The target is the PsbP protein from Pontibacter.

Target sequence: MKNFLLTLLILVSIKTVSFGQELAILQDTVSNYQIGVPVGWKYGVPADRSLALMAFRQKQTEEDVPRENFNLNILRRDEKSLDATYKKFLESIGTAEGFTIIEQGDTVINNRKYKYLIESHKNKYSKEDMHNYVLFTNREGTILILTMVTISPNFETYKALFDKIALSLHF

Starting nanobody, numbered sequentially along the chain: QWQLVESGGGLVQAGGSLRLSCTASGFPLRRFYVGWYRQTAGNEREWVAWINYLGYPGYADSVKGRFTISRDNAKNTVYLQMNSLKPEDTAVYYCAAMDMDTFKTSWGQGTPVTVSS

The two are predicted to dock like this:
């Protein structure tokens, strides 16, 4: 009740995405963001507040093994540099086996500047090649990191959905 | 094969200090959200502190100002420095690491801490 349901006020509007996946629009009035979560995905705010949101694709058939998820991290720190945060992220992920930068740069989404990173690495537990799309931005000393996760064989299928999730983010 | 091992628990007088360690073997903790949790008999585990994959910490209100979490990447170890200990801090302390690709969480076996009045 307290940390899970009270931190989210849901304003639901259903939007069709590139491959027919609809988004449920979530609004968190405590953390002051809005984002779309694909309908049918499980989502929540961890009780320890380590992340602002976690969301996971769910099994659709007995043979399905979901590999898609995203998380939203909101850092309310005195560390004010987006560049420093991006560098720390690269230093962290750069220790992963098989780490490769597929693409990186700057972009604008909803009139807000982001740094972006598309990277691949081998997950230690699953042994799968991950293919993650990460967006970094800030507003008035608050840093926001959106990490959208899949495996390499699935990335082309889910890239359009990840783009729609990113477009749905208002911070 | 990978493991998390907690150490540093024990008996201490109120007002004293302990440093807990959580050492990983088989994987680098740098990539993980690492948290300390505690549990008393008959209660659910309570979050105490975390250090994220960027090295930034978070604390529960009940321990803010008294506990400090830190990470030593060279030793693949996360520490919880517990100062100004109170009898209410008596619990079994668990380390947990969450993989950020999958959210799979690995737990240690726990280290008991007793704070006597």
């Amino acid at each position: 009740m307290k940390n899970f349901l009270l931190t989210l006020l849901i304003l639901v509007s259903i939007k069709t995405v590139s491959f027919g996946q609809e988004l449920a629009i979530l609004q968190d009035t405590v953390s002051n963001y809005q984002i779309g979560v694909p309908v049918g995905w499980k989502y929540g705010v961890p009780a320890d507040r380590s992340l602002a949101l976690m969301a996971f694709r769910q099994k659709q058939t007995e043979e399905d093994v979901p590999r898609e998820n995203f998380n939203l991290n909101i850092l309310r720190r005195d560390e004010k540099s987006l560049d420093a945060t991006y560098k720390k992220f690269l230093e962290s992920i750069g220790t992963a086996e098989g780490f490769t930068i597929i693409e990186q740069g700057d972009t604008v989404i909803n009139n807000r500047k982001y740094k972006y990173l598309i990277e691949s690495h081998k997950n230690k537990y699953s042994k799968e090649d991950m293919h993650n799309y990460v967006l970094f931005t800030n507003r008035e000393g608050t840093i926001l990191i959106l990490t959208m996760v899949t495996i390499s064989p699935n990335f082309e299928t889910y890239k359009a959905l990840f783009d729609k999730i990113a477009l749905s983010l208002h911070f | 094969q990978w493991q998390l091992v907690e150490s540093g628990g024990g008996l201490v007088q109120a007002g004293g200090s302990l440093r807990l360690s959580c050492t990983a073997s088989g994987f680098p903790l740098r990539r993980f959200y690492v948290g300390w949790y505690r549990q008393t008999a008959g209660n659910e585990r309570e979050w105490v502190a975390w250090i994220n994959y960027l090295g930034y910490p978070g604390y529960a209100d009940s321990v803010k100002g008294r506990f400090t979490i830190s990470r030593d990447n060279a030793k693949n170890t996360v520490y919880l420095q517990m100062n100004s200990l109170k009898p209410e801090d008596t619990a079994v302390y668990y380390c947990a690491a969450m993989d950020m690709d999958t959210f799979k969480t690995s737990w240690g076996q726990g280290t008991p801490v007793t704070v006597s009045s």

All structures and outcomes here are computed predictions, and none has been measured in an experiment.

## Variant 1: position 33

What does Tyr33Thr do in the binder's CDR1?

Prediction: It gives much higher predicted affinity. Tyr33 rests against target Ser50, whereas threonine hardly reaches it. Less contact does not itself explain the gain, but the large ring may crowd this target loop. This variant becomes the parent, the design on which further substitutions are made.

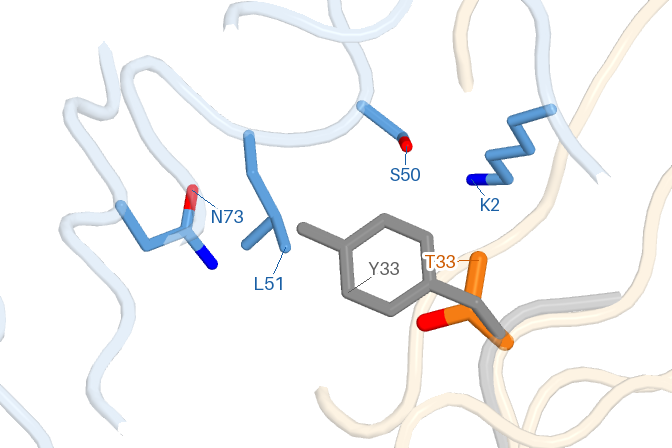
Tyr33Thr near target Ser50 and Leu51, with the old side chain gray, the new one orange and target residues blue. Only one of the repeated predictions is pictured each time, with dashes for its possible hydrogen bonds; some don't hold up in repeat predictions, and the text doesn't count them.

## Variant 2: positions 53 and 56

How does the binder respond to Tyr53Glu/Tyr56Phe in CDR2?

Prediction: Modelled affinity is lower, so the parent stays. Tyr53 hydrogen-bonds to target Asn73, lies against Phe89 and bonds to Ser92 through its backbone. Glutamate only grazes Phe89 and Ser92. At binder position 56, phenylalanine keeps target Leu75 and Arg77 but loses Lys80 and Lys88. A carboxylate is probably a poor partner for the Phe89 ring, although this pair cannot show which substitution matters more.

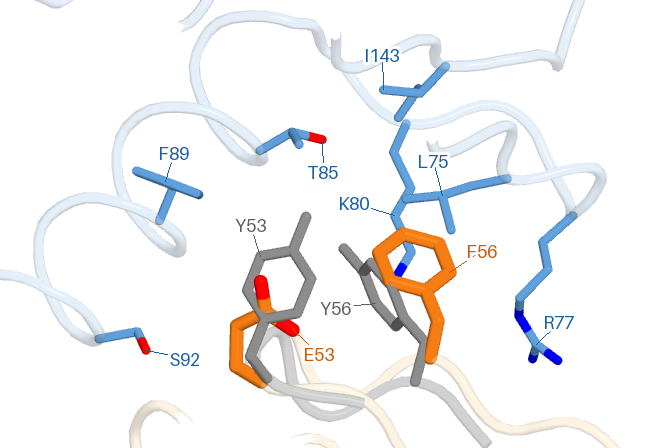
Tyr53Glu/Tyr56Phe with target Leu75, Arg77, Lys80, Phe89 and Ser92.

## Variant 3: positions 26 and 52

What follows from Gly26Ala/Asn52Ser, in CDR1 and CDR2?

Prediction: Expected affinity is far lower, and the parent is kept. In the parent, Gly26 only brushes target Lys124, and Asn52 sits at the edge of target Asn73 and Leu75. The variant cannot be placed reliably on the target, which such faint contacts do not explain. Either residue might help to shape its own loop.

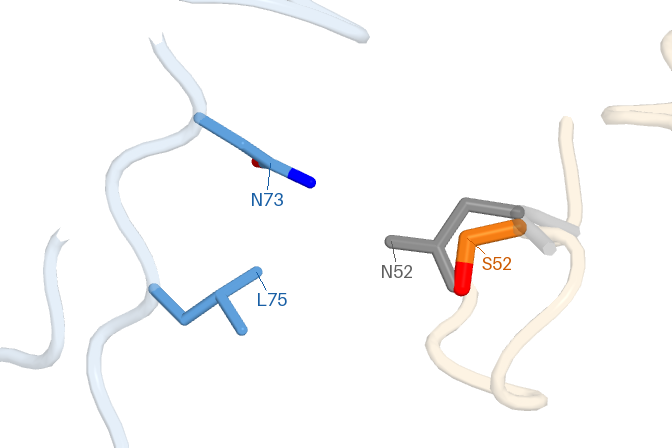
Asn52Ser near target Asn73 and Leu75, with the variant laid onto the parent's pose.

## Variant 4: positions 31 and 104

Arg31Tyr/Lys104Glu replaces positive charges in CDR1 and CDR3. What is the effect?

Prediction: The pair has higher predicted affinity and becomes the parent. Arg31 meets target Ile93 and Ala96 and hydrogen-bonds to His121. Tyrosine gives up that bond and lies along Phe89, Ser92 and Ile93, a largely nonpolar helix face that should suit a ring. Binder Glu104 settles against target Tyr125, which lysine scarcely reaches.

Elsewhere, binder Pro28 gains contact with target Thr95, and binder Arg30 forms a salt bridge with target Glu91. The credit cannot be divided between the substitutions.

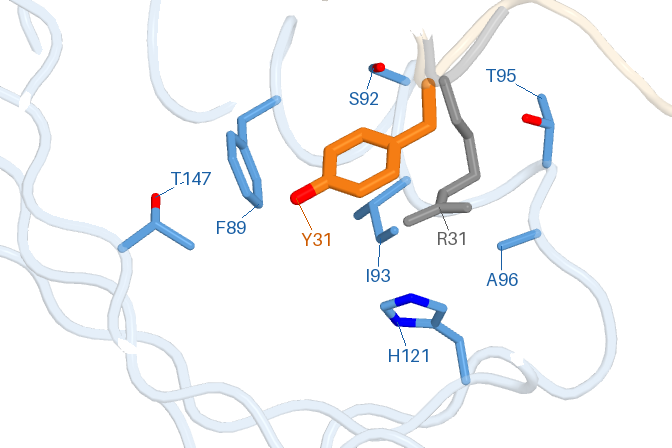
Arg31Tyr with target Phe89, Ser92, Ile93, Ala96 and His121.

## Variant 5: position 30

What happens with Arg30Ser in CDR1?

Prediction: Computed affinity is higher, and this variant is the new parent. Arg30 stretches over target Glu91, Ser92 and Thr95. Serine loses the salt bridge and the other contacts with Glu91, but keeps its backbone bond to Ser92 and adds hydrogen bonds to Thr95 and the Ser92 backbone. Close bonding to the helix may be worth more than a salt bridge that ties down a long, flexible side chain.

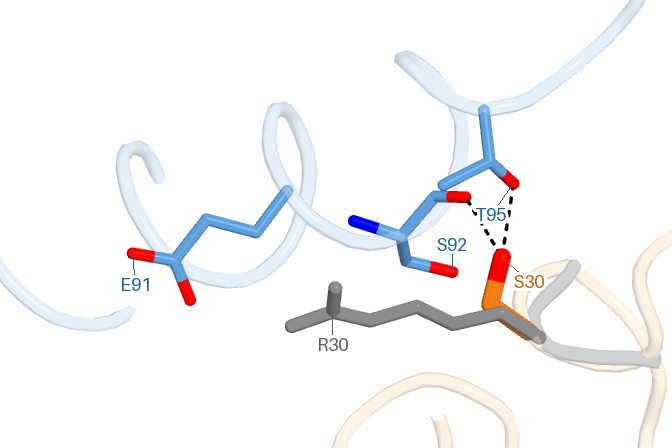
Arg30Ser beside target Glu91, Ser92 and Thr95.

## Variant 6: position 56

How does Tyr56Phe fare alone in CDR2?

Prediction: Predicted affinity is about the same, and the parent keeps tyrosine. Without the hydroxyl, the ring loses target Lys80 but still rests on Leu75 and Arg77, so the hydroxyl appears dispensable. This points to Tyr53Glu as the likelier cause of the loss in variant 2, though the parent there is different.

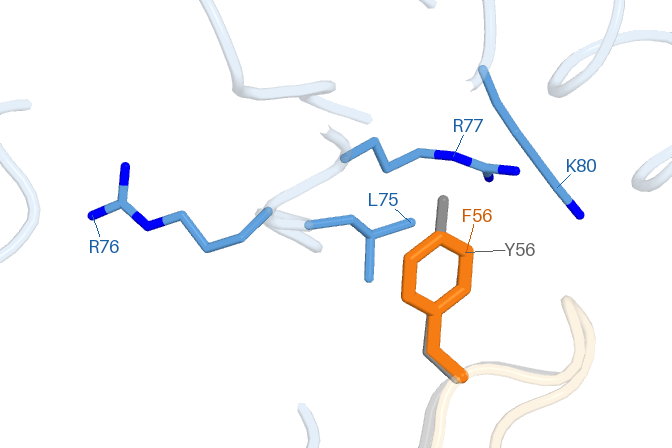
Tyr56Phe with target Leu75, Arg77 and Lys80.

## Variant 7: position 50

What does exchanging one CDR2 ring for another, Trp50Phe, do?

Prediction: It leaves modelled affinity essentially unchanged and is not adopted. Trp50 covers target Asp48, Arg49 and Ser50 and hydrogen-bonds to the Asp48 backbone. Phenylalanine has no ring nitrogen to make that bond and touches only Asp48 and Ser50. A smaller aromatic surface seems sufficient against this loop.

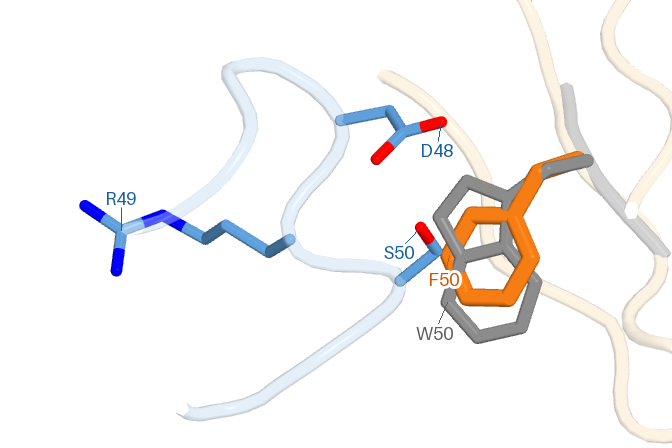
Trp50Phe against target Asp48, Arg49 and Ser50.

## Variant 8: position 54

Leu54Gln makes a CDR2 side chain polar. How does it compare with the parent?

Prediction: The two are about level in predicted affinity, so leucine stays. Leu54 contacts target Lys88 and Phe89. Glutamine keeps Lys88, trades Phe89 for Leu75 and Ile145, and hydrogen-bonds to Lys80 and the Thr85 backbone. Meanwhile binder Ser30 loses its backbone bond to target Ser92. That loss, and the cost of taking an amide out of water, may cancel the gains.

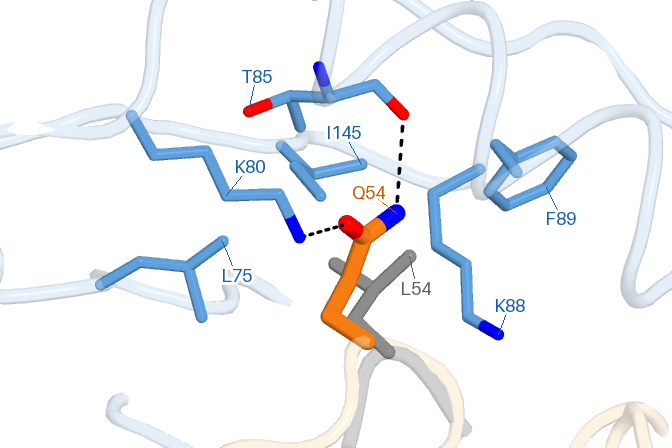
Leu54Gln among target Leu75, Lys80, Thr85, Lys88, Phe89 and Ile145.

## Variant 9: position 106

What comes of Ser106Gly at the end of CDR3?

Prediction: Expected affinity hardly moves, and the parent stands. Ser106 hydrogen-bonds to target Tyr125, and glycine does so through its backbone. Binder Phe32 also comes against Tyr125, and the backbone of binder Ala97 bonds to it, which may make up for the missing hydroxyl.

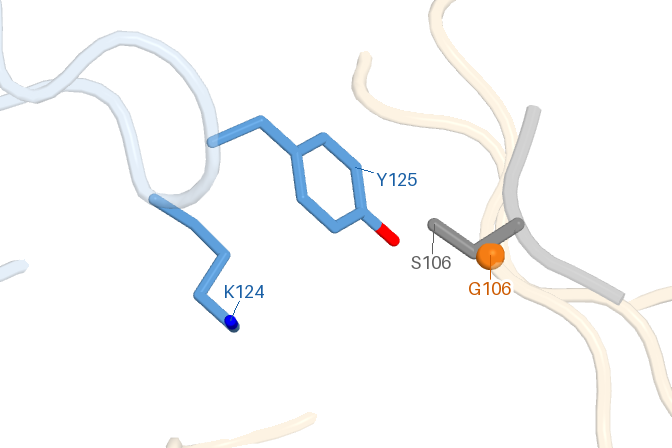
Ser106Gly near target Lys124 and Tyr125.

## Variant 10: position 103

What is the effect of Phe103Leu in CDR3?

Prediction: There is no clear change in computed affinity, and phenylalanine is retained. Both side chains sit on Met54, Phe56, Asn69 and Asn71 in the target's strands, suggesting that hydrophobic bulk matters more here than aromaticity. Other contacts shift too: binder Phe27 and Phe32 gain target Tyr125, for example, while binder Trp2 and Phe32 lose target Lys124.

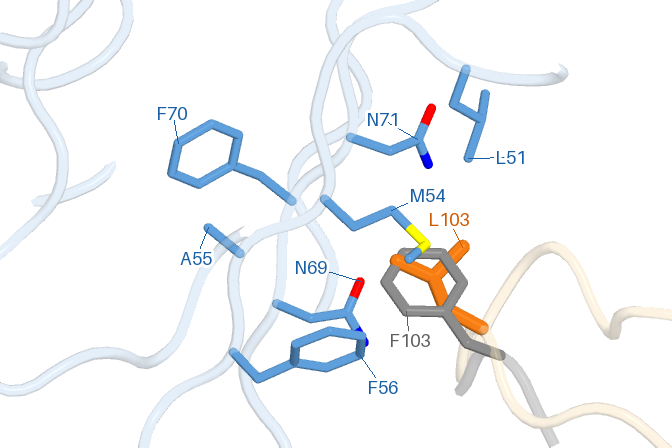
Phe103Leu with target Met54, Phe56, Asn69 and Asn71.

## Variant 11: position 104

How does Glu104Ile, also in CDR3, turn out?

Prediction: Much lower predicted affinity results, and the parent keeps glutamate. Both residues lie against target Tyr125, so the local contacts do not explain the drop. The losses appear in CDR1, where binder Ser30 loosens its hold on target Ser92 and binder Tyr31 leaves target Phe89. A branched, nonpolar residue at 104 may alter how the whole binder sits.

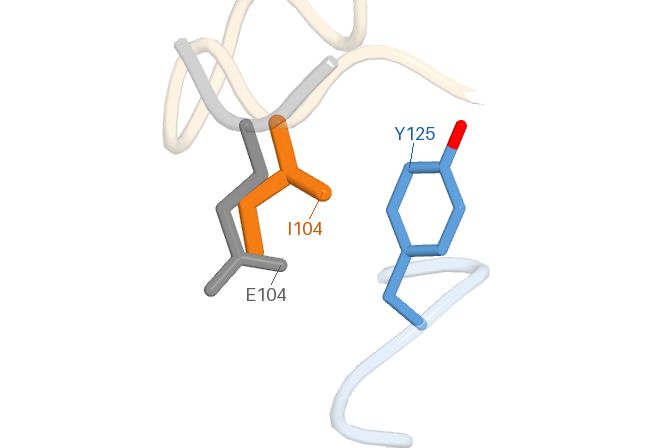
Glu104Ile beside target Tyr125.

## Variant 12: positions 31 and 57

What does Tyr31Glu/Pro57Ala do across CDR1 and CDR2?

Prediction: It lowers modelled affinity, and neither substitution is kept. Glu31 touches target Ala96 in place of tyrosine's contacts with Phe89, Ser92 and Ile93, and binder Ser30 loses its backbone bond to Ser92. Binder Pro57 only skims target Arg77, and alanine makes no lasting contact. The larger contact change is at 31, but the pair does not isolate it.

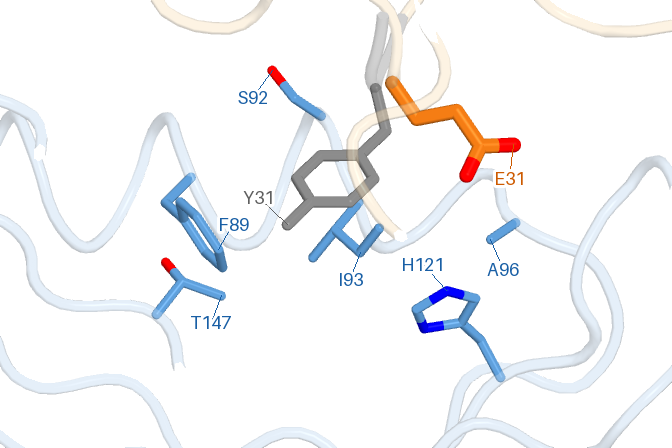
Tyr31Glu with target Phe89, Ser92, Ile93 and Ala96.

## Variant 13: position 30

Where does Ser30Lys in CDR1 leave the binder?

Prediction: Its predicted affinity is lower than the parent's, so serine stays. Lysine spreads over target Glu91, Ser92 and Thr95 and keeps the bond from its own backbone to Ser92, but lacks serine's bonds to Thr95 and the Ser92 backbone. Together with the arginine comparison, this suggests that a short hydroxyl side chain fits better than a long positive one.

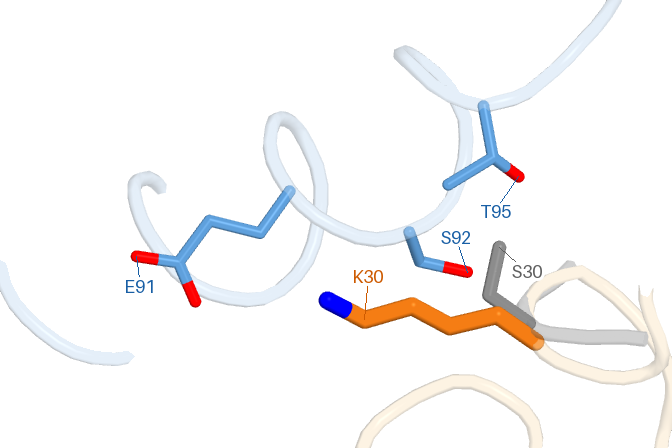
Ser30Lys beside target Glu91, Ser92 and Thr95.

## Variant 14: position 56

Tyr56Asp puts a negative charge in CDR2. What follows?

Prediction: Computed affinity stays about even, and the parent is unchanged. Aspartate exchanges the ring's contacts with target Leu75, Arg77 and Lys80 for a salt bridge to Arg77, and the backbone of binder Leu54 also bonds to that arginine. This basic patch seems to accept either a ring or an opposite charge.

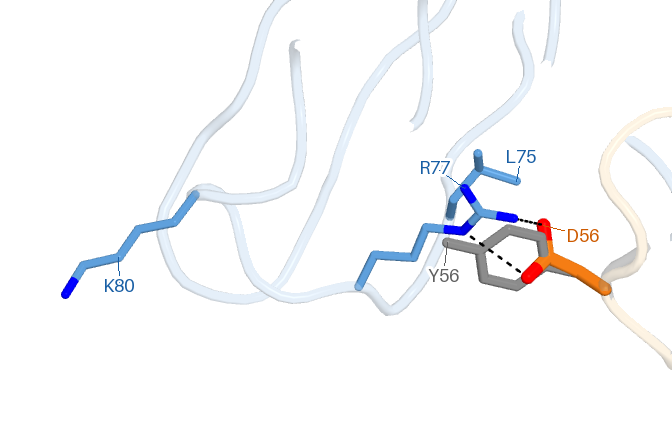
Tyr56Asp with target Leu75, Arg77 and Lys80.

## Variant 15: position 31

What does Tyr31Glu do by itself in CDR1?

Prediction: Alone it gives far lower predicted affinity and is set aside. Glutamate again reaches only target Ala96, leaving Phe89, Ser92 and Ile93, and binder Ser30 loses part of its contact with Ser92. A charged group probably cannot replace a ring on this nonpolar surface. The loss is milder when Pro57Ala is also present, for reasons the contacts do not reveal.

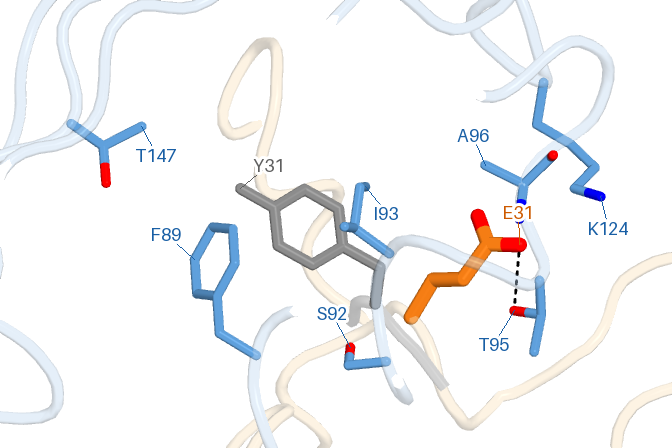
Tyr31Glu near target Phe89, Ser92, Ile93, Thr95 and Ala96.

## Variant 16: positions 50 and 101

How does Trp50Lys/Asp101Ala, in CDR2 and CDR3, compare?

Prediction: Expected affinity is much lower, and the parent remains. No dependable complex emerges, so only the old contacts can be read. Asp101 hydrogen-bonds to target His121, Asn123 and Asn132, touches Met130, and bonds to Asn69 through its backbone. Alanine cannot supply those side-chain bonds, while lysine at 50 removes a ring and brings positive charge near target Arg49. Either change could be responsible.

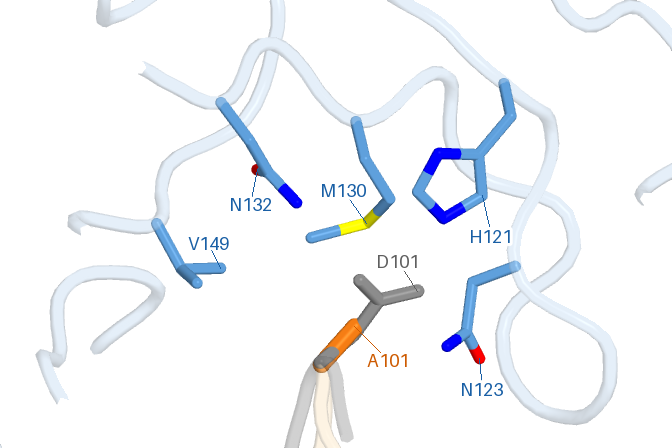
Asp101Ala near target His121, Asn123, Met130 and Asn132, with the variant laid onto the parent's pose.

## Variant 17: positions 31 and 54

What is the result of Tyr31Asp/Leu54Thr in CDR1 and CDR2?

Prediction: Modelled affinity falls steeply, and the pair is not carried forward. In the parent, Tyr31 and Leu54 both lean on the target helix at Phe89. The variant's placement is too uncertain to assign contacts. Aspartate may share glutamate's difficulty at 31, but the smaller, more polar threonine could contribute too.

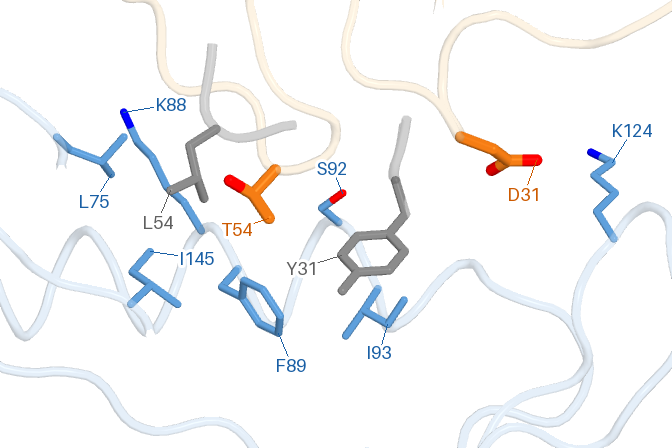
Tyr31Asp/Leu54Thr with target Lys88, Phe89, Ser92 and Ile93.

## Variant 18: positions 28 and 54

How does the binder fare with Pro28Ala/Leu54His in CDR1 and CDR2?

Prediction: It has much lower predicted affinity, so the parent is kept. Pro28 rests on target Thr95, which alanine scarcely meets. His54 keeps target Phe89 but trades Lys88 for Leu75, Thr85 and Ile145. Binder Ser30 loses its backbone bond to target Ser92, and binder Tyr31 also parts from that serine. A looser CDR1 or the histidine ring might shift the binder along the helix.

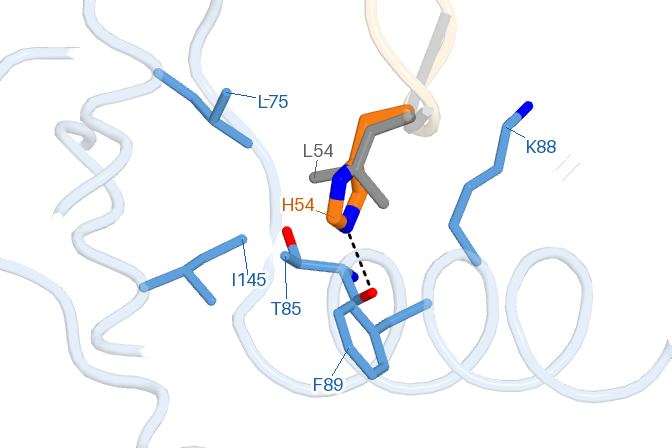
Leu54His among target Leu75, Thr85, Lys88, Phe89 and Ile145.

## What this target wants

The best design overall is variant 5, which carries Arg30Ser/Arg31Tyr/Tyr33Thr/Lys104Glu. Its predicted affinity is much higher than the starting design's, and its interface is modelled with confidence.

Final sequence: QWQLVESGGGLVQAGGSLRLSCTASGFPLSYFTVGWYRQTAGNEREWVAWINYLGYPGYADSVKGRFTISRDNAKNTVYLQMNSLKPEDTAVYYCAAMDMDTFETSWGQGTPVTVSS

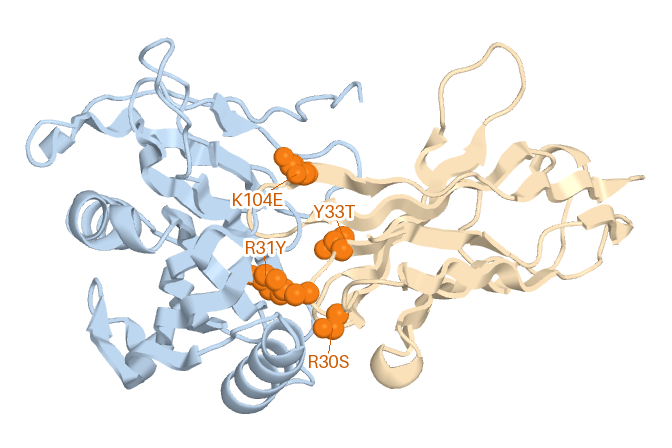
The whole final complex, with the target pale blue, the binder pale orange and side chains that differ from the start as orange spheres.

Against the target helix from Phe89 to Thr95, the predictions favor a short hydrogen-bonding serine at binder position 30, an aromatic ring at 31 and probably tyrosine at 53. They also favor threonine over tyrosine at 33, and glutamate over isoleucine at 104, beside target Tyr125. Binder Asp101 is worth keeping for its bonds to target His121, Asn123 and Asn132, although no variant isolates it.

Other binder positions allow a choice with little change in predicted affinity: tryptophan or phenylalanine at 50, leucine or glutamine at 54, a ring or aspartate at 56, phenylalanine or leucine at 103, and serine or glycine at 106.

The predictions disfavor acidic residues at binder position 31 and probably 53, and long positive side chains at 30. Changes to binder Gly26, Pro28 and Asn52 call for caution, since each occurs in a pair with much lower predicted affinity.